# Binder design against a pyridoxamine 5'-phosphate oxidase domain protein

The target was the pyridoxamine 5'-phosphate oxidase N-terminal domain-containing protein from Candidatus Gottesmanbacteria.

Target sequence, possibly one domain of the protein: MNTKNKNIIKDILQATPLLSMASITKDGKSWICTAFYAYDDKLKLYFLTPPTTQHSKNLEKNASVAISVFDTHQNPDDKKRGLQIFGACHKAAGNEIEKGLRIYGKRFVDFGKKILSPEDIEKSKMHSRFYVVVPQKIKIFDELVFGEEIWVTVVI

Starting minibinder, 91 residues: SEDEETADDPELLPKLVAQVKRLAAALYEKFKKQAAETEDEDEREEAKNDMEYVNLLMQIFQGSLAQAKSVAEAIKAAKKMRSVLLRFQAD

A model of the two together, with the target as the first chain:
Amino acid sequence: MNTKNKNIIKDILQATPLLSMASITKDGKSWICTAFYAYDDKLKLYFLTPPTTQHSKNLEKNASVAISVFDTHQNPDDKKRGLQIFGACHKAAGNEIEKGLRIYGKRFVDFGKKILSPEDIEKSKMHSRFYVVVPQKIKIFDELVFGEEIWVTVVI
Amino acid sequence: SEDEETADDPELLPKLVAQVKRLAAALYEKFKKQAAETEDEDEREEAKNDMEYVNLLMQIFQGSLAQAKSVAEAIKAAKKMRSVLLRFQAD
């Protein structure tokens, strides 16, 4: 991936801290959820969700996901930007939990003040656990850079 | 050893605070060196983000000390932050 496209992706991720994630039910139907997320230097996305939710159960059977990240306060006449991210999502394990705590806690300071270690997660009454999205393909929509109604596709 | 640390030591809190500050300074300098030496832009950005996280941890630590209602509470906060920094160092 060229550095220019990676910087555009990071700018959009930094500006918009909510994602919408599509997952696949065991019956092959679509499902959707939303979450606050943080991202790392490899463009992996880290978010918190309870393992007991329907979308978490979907991921246990089929890790394939699609994600939209865009500013919902855009007007039709604005120069629009957004991402469609395709890849796989799994529950964080081992060092992924440590990485999630650091990048998520840095982005969302109220969380980062309270939850500093995996033990804090276990001692808290929170039901949410970290999940990691590993991107495989990203479609970039950035009208300031690419022009009106043009998508650029990046393979990871 | 951490097992030998007791609340009866009047110097325990100052010693723990000094340990936390030394660990944080060491981590900060490690990441600063990584950011300066790497030719990979992704690795440089990660190192800079890690430097920022060390700074955030120190802000959190100072807040915890300011809000502590007893020496015992402050000792607990310092031992906690020492543990967090040691895990980060091992990462």

Nothing was measured in a laboratory; structures and outcomes alike were computed.

## N49S/Q62K/D91Q

In binder helix 2, N49 grazed target K106 and Q62 made no lasting contact, while the terminal D91 formed a salt bridge with target R102. The predicted outcome for engagement of the target was an improvement, and all three substitutions were kept.

S49 hydrogen-bonded to K106, Q91 hydrogen-bonded to R102 and lay against target E98, and K62 found no partner. A neutral amide may suit the opposite charges of E98 and R102, although no substitution was tested alone.

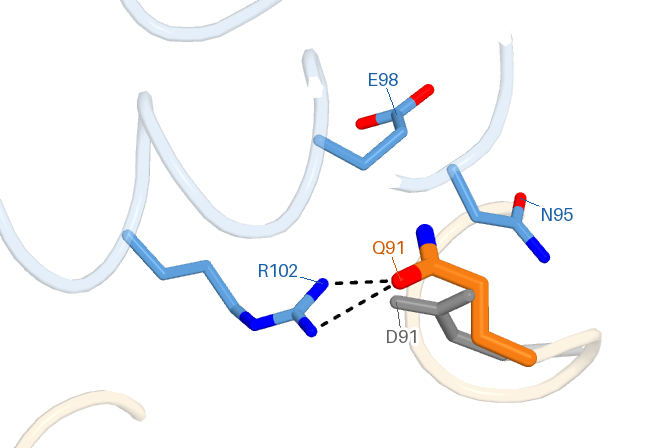
D91Q, with the old side chain gray, the new one orange, and target N95, E98 and R102 blue. Here and below, any dashes link polar atoms that lie close in one sampled model; the text counts only contacts that most of the models share.

## E43D/R87K

Binder E43, in helix 2, had no regular partner; R87, in helix 3, paired with target E98 and rested on P118. Relative to the best design so far, the variant was predicted to disfavor complex formation and was dropped.

D43 only brushed target K42, and K87 paired with target E119 instead of E98. Lysine kept the charge but perhaps lacked the reach and hydrogen-bonding geometry of arginine.

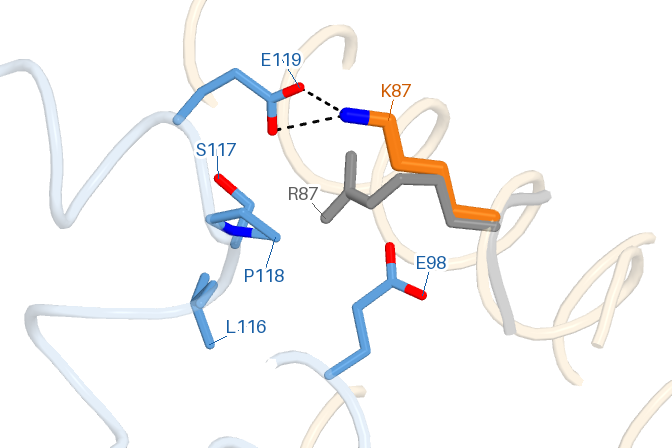
R87K with target E98, P118 and E119.

## Q91R

The binder's terminal Q91 touched target E98 and hydrogen-bonded to R102. Arginine weakened the modelled association, so glutamine stayed. R91 put a positive charge near R102, probably trading a hydrogen bond for repulsion.

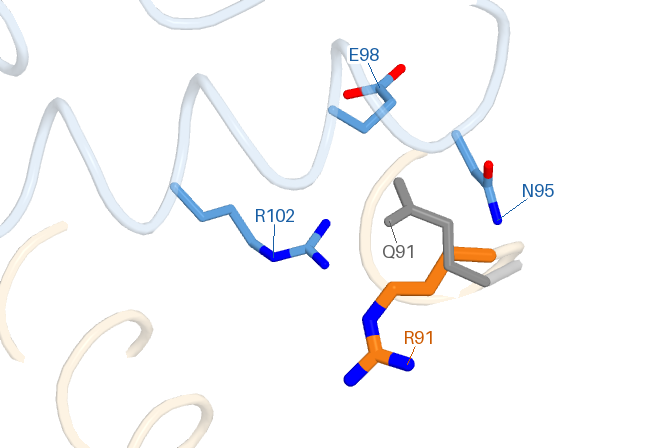
Q91R with target N95, E98 and R102.

## E46W/R87Q/F88Y

Binder E46, in helix 2, formed a salt bridge with target K99. In helix 3, R87 engaged target E98 and P118, and F88 lay against target R102. In the prediction, this combination hurt binding severely, and it was discarded.

The variant could not be placed reliably on the target. Removing the charged partners of both K99 and E98 was a plausible cause, but the individual effects could not be separated.

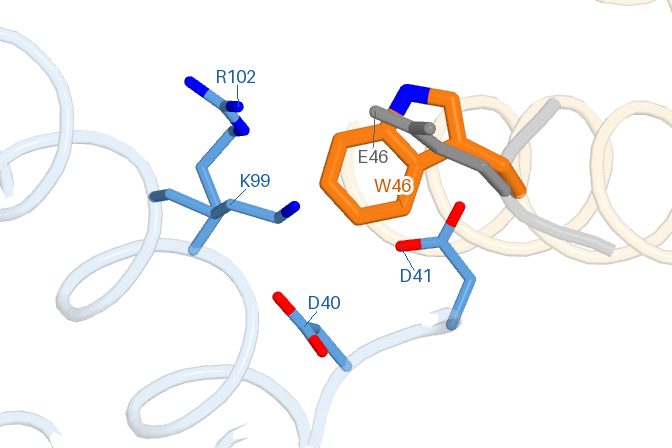
E46W with target D41, K99 and R102.

## S64R

S64, in binder helix 2, had no persistent contact with the target. According to the prediction, S64R made the binder better at holding the target, and it was carried forward.

R64 hydrogen-bonded to the backbone of target K113, suggesting that the long side chain reached a carbonyl that serine could not. Elsewhere, binder Y53 gained packing against target K106, while binder K80 lost its packing against target L116.

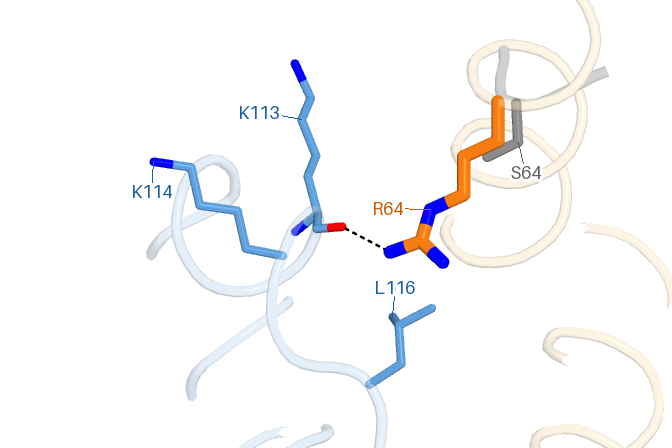
S64R with target K113, K114 and L116.

## D50N

Binder D50, in helix 2, made only glancing contact with target R102. The computed outcome for engagement was essentially no change, and D50 was retained.

N50 was equally peripheral, so the charge here probably mattered little. Binder Y53 also lost its packing against target K106, at no evident cost.

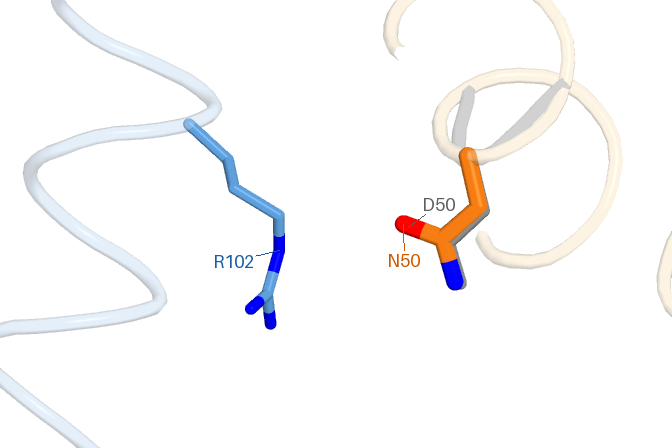
D50N beside target R102.

## A18D/S49A/K80R

Binder A18, in helix 1, had no stable target contact, and S49 hydrogen-bonded to target K106. K80, in helix 3, hydrogen-bonded to target S117 and paired with D120. The variant was predicted to strongly disfavor complex formation and was set aside.

A49 lost the hydrogen bond, R80 kept D120 but not S117, and binder Y53 no longer packed against K106. The missing polar bonds may have been responsible, though D18, still without a target partner, could also have disturbed the binder's fold.

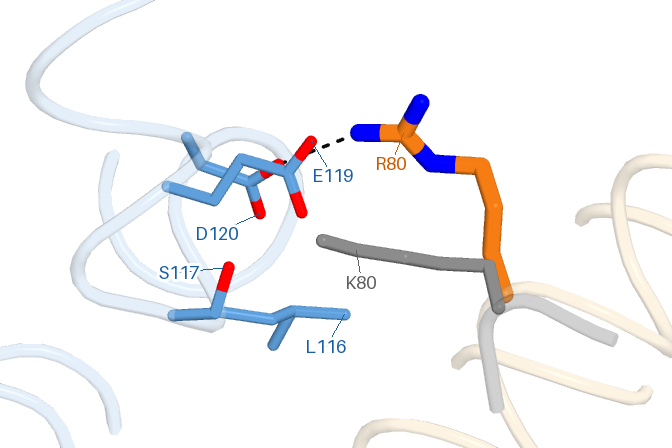
K80R with target L116, S117 and D120.

## E52M

Binder E52, in helix 2, lay along target K106 and formed a salt bridge with it. Methionine greatly weakened the predicted association and was not kept.

No dependable bound structure emerged. Methionine can pack against a lysine's chain but cannot pair with its charge, so this lone substitution suggested that the carboxylate was important.

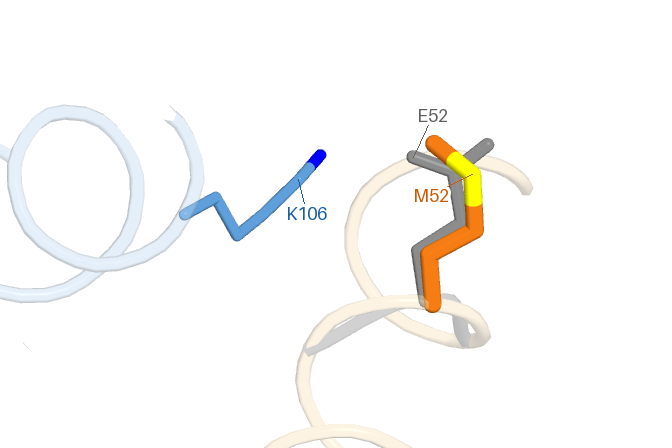
E52M laid onto the earlier design's pose, beside target K106.

## Y53E/K80L

Binder Y53, in helix 2, rested against target R102 and K106, while K80 bonded to target S117 and D120. Together the substitutions hurt predicted binding badly, and neither was retained.

The binder's placement became uncertain. Glutamate offered complementary charge but no aromatic face, and leucine could make neither of lysine's polar bonds; either loss might have contributed.

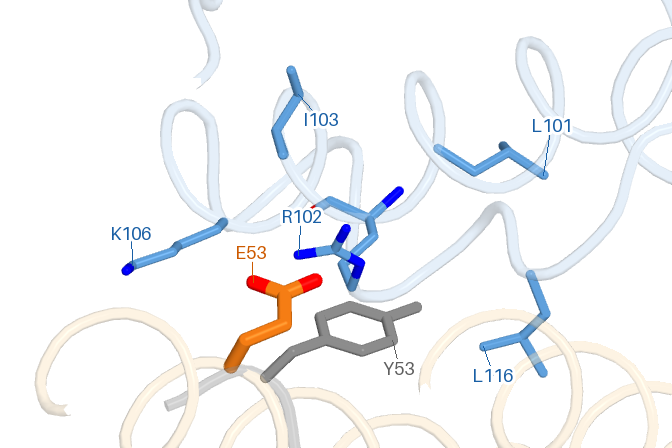
Y53E with target R102, K106 and L116.

## V84I/R87V/Q91Y

In binder helix 3, V84 touched target L116 and R87 paired with target E98; the terminal Q91 hydrogen-bonded to both E98 and R102. According to the prediction, the variant was far worse at holding the target, and it was dropped.

The complex was too uncertain to show new contacts. Losing both partners of E98 was a likely contributor, although crowding by I84 could not be excluded.

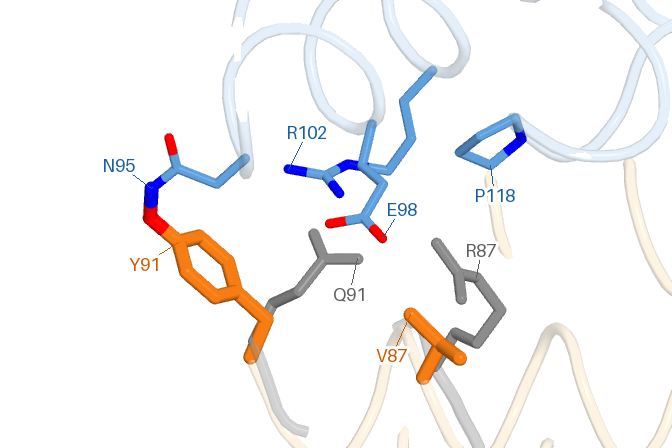
Q91Y and R87V with target E98, R102 and P118.

## Y53W

The ring of binder Y53 lay against target R102 and K106. The predicted outcome of enlarging it was a large loss of engagement, so tyrosine stayed.

W53 kept both contacts and added target G105 and L116, while binder L56 gained packing against target V109. These contacts did not explain the loss. The bulkier indole may have fitted with strain despite touching more of the target.

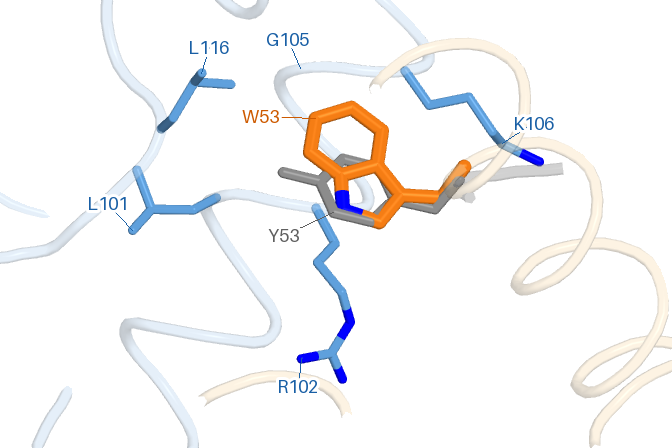
Y53W with target R102, G105, K106 and L116.

## R87A

Binder R87 formed a salt bridge from helix 3 to target E98. Relative to the best design so far, R87A disfavored complex formation in the prediction and was rejected.

A87 scarcely reached E98, and binder Y53 lost its packing against target K106. Made alone, this substitution supported a role for the arginine, most likely through its salt bridge.

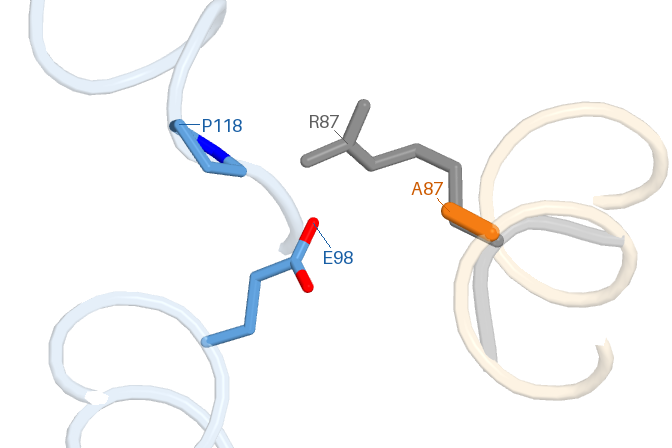
R87A with target E98 and P118.

## Y53F/R64K

In binder helix 2, Y53 contacted target R102 and K106, and R64 bonded to the backbone of target K113. These substitutions sharply weakened the computed association and were discarded.

F53 packed against R102 alone, and K64 merely grazed K113. The tyrosine hydroxyl, the arginine's guanidinium group, or both apparently supplied something their close relatives could not.

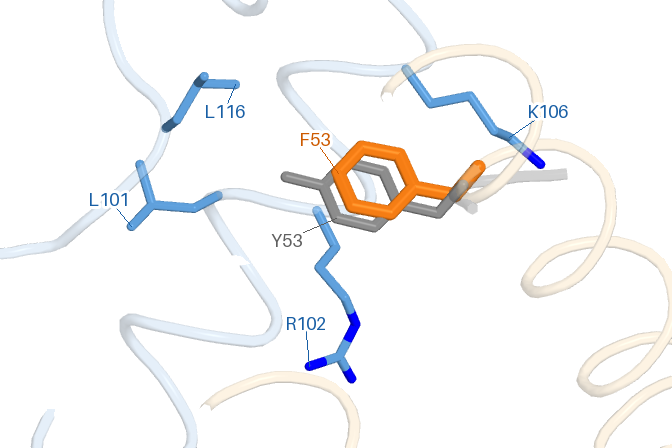
Y53F with target R102, K106 and L116.

## D42T/S49D

In binder helix 2, D42 paired with target K6 and S49 hydrogen-bonded to target K106. The variant seemed about neutral for predicted binding and was not adopted.

T42 hydrogen-bonded to K6 and rested against target D41. D49 made a salt bridge and a backbone hydrogen bond with K106 but sat near the like-charged D41, so attraction and repulsion may have cancelled.

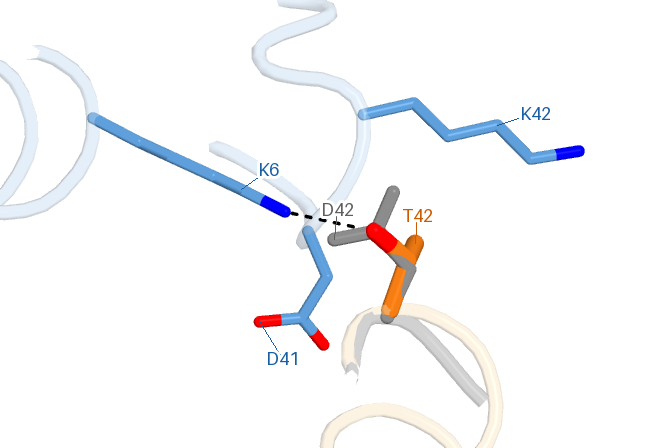
D42T with target K6, D41 and K42.

## D42S/M81L

Binder D42 formed a salt bridge with target K6, and M81, in helix 3, lightly touched target L116. According to the prediction, the variant held the target better, and both substitutions were kept.

S42 hydrogen-bonded to target D41. L81 still only skimmed L116, but binder K80 regained its packing there. A hydroxyl may suit the neighborhood of D41 better than an acid, or leucine may have settled helix 3; neither effect was isolated.

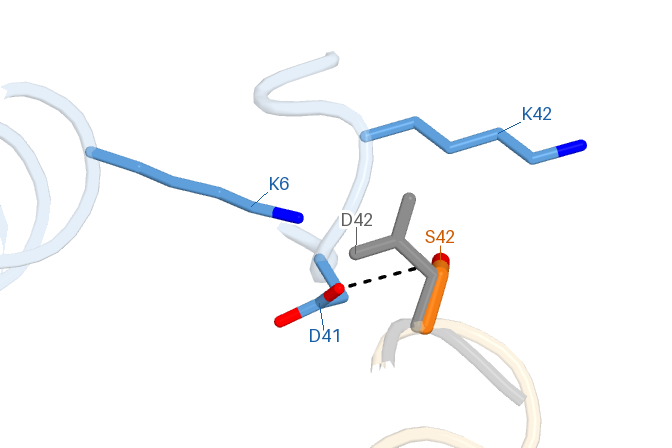
D42S with target K6, D41 and K42.

## E41R/E45M/L81N

In binder helix 2, E41 brushed target D41 and E45 packed against it; in helix 3, L81 grazed target L116. The modelled outcome for engagement was a large loss, and the variant was dropped.

R41 hydrogen-bonded to target T3 and M45 stayed against D41, but N81 had no lasting target contact and binder I60 lost its packing against L116. A polar residue at position 81 may have loosened this hydrophobic patch, though the removal of two acids could also have mattered.

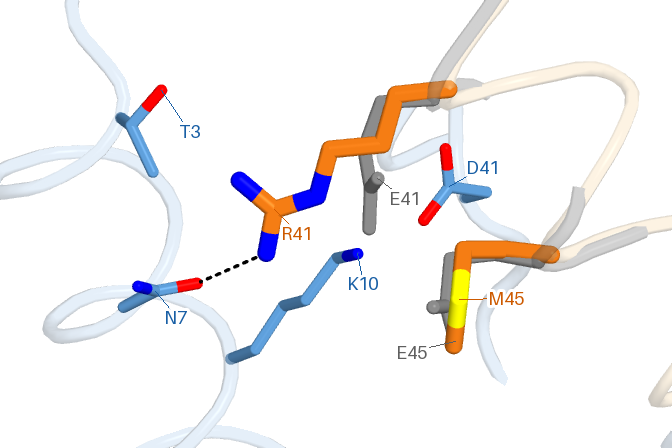
E41R and E45M with target T3, K10 and D41.

## E45I/E46D

In binder helix 2, E45 rested against target D41 and E46 paired with target K99. Relative to the best design so far, the variant was expected to disfavor complex formation and was not kept.

I45 preserved the packing, whereas D46 hardly reached D41 or K99. Aspartate was probably too short for the salt bridge, although I45 may have shared the cost.

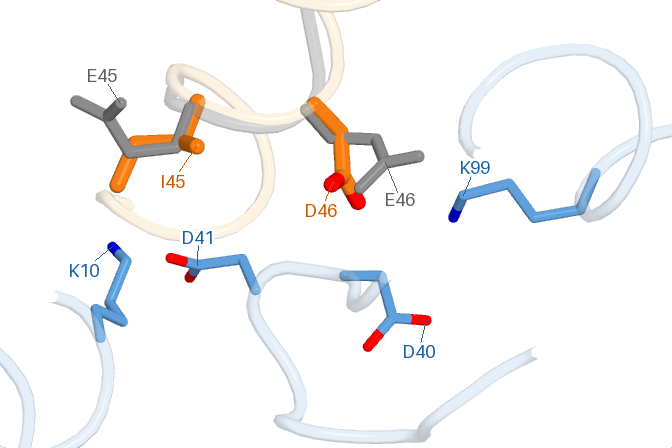
E46D and E45I with target K10, D41 and K99.

## The final design: D42S/N49S/Q62K/S64R/M81L/D91Q

The best design overall was predicted to engage the target far better than the starting design, with a confidently modelled interface.

Final sequence: SEDEETADDPELLPKLVAQVKRLAAALYEKFKKQAAETEDESEREEAKSDMEYVNLLMQIFKGRLAQAKSVAEAIKAAKKLRSVLLRFQAQ

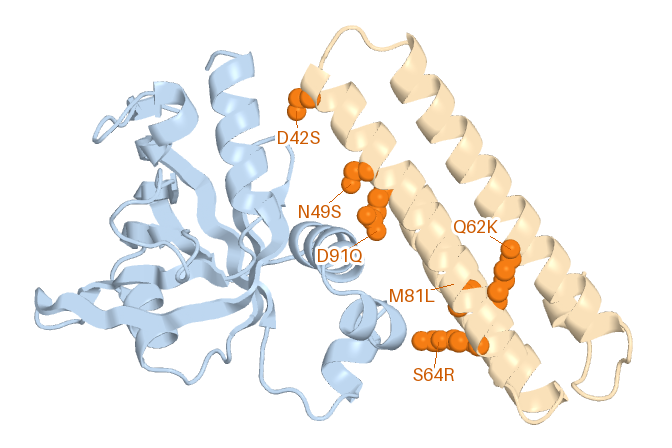
The final complex, with the target pale blue, the binder pale orange and side chains that differ from the start as orange spheres.

## What the target wanted from a binder

Along binder helix 2, the predictions favored glutamates at 46 and 52, facing target K99 and K106, and tyrosine at 53 against R102 and K106. Serines at 42 and 49 supplied hydrogen bonds to target D41 and K106, though other small polar residues were tolerated. Arginine at 64 reached the backbone of target K113.

Toward the binder's C-terminus, they favored lysine at 80 for target S117 and D120, arginine at 87 for E98, and glutamine at 91 between E98 and R102. Nonpolar packing came from binder I60 and V84 on target L116, L56 on target K106, and F88 on target R102.

Single substitutions gave the clearest predicted warnings: against methionine in place of the acid at 52, a larger ring at 53, truncation at 87 and a positive charge at 91. Combined variants argued less directly against a shorter acid at 46, a polar residue at 81, and seemingly conservative swaps at 53, 64, 80 and 87, where matching the charge or keeping a ring did not appear to be enough.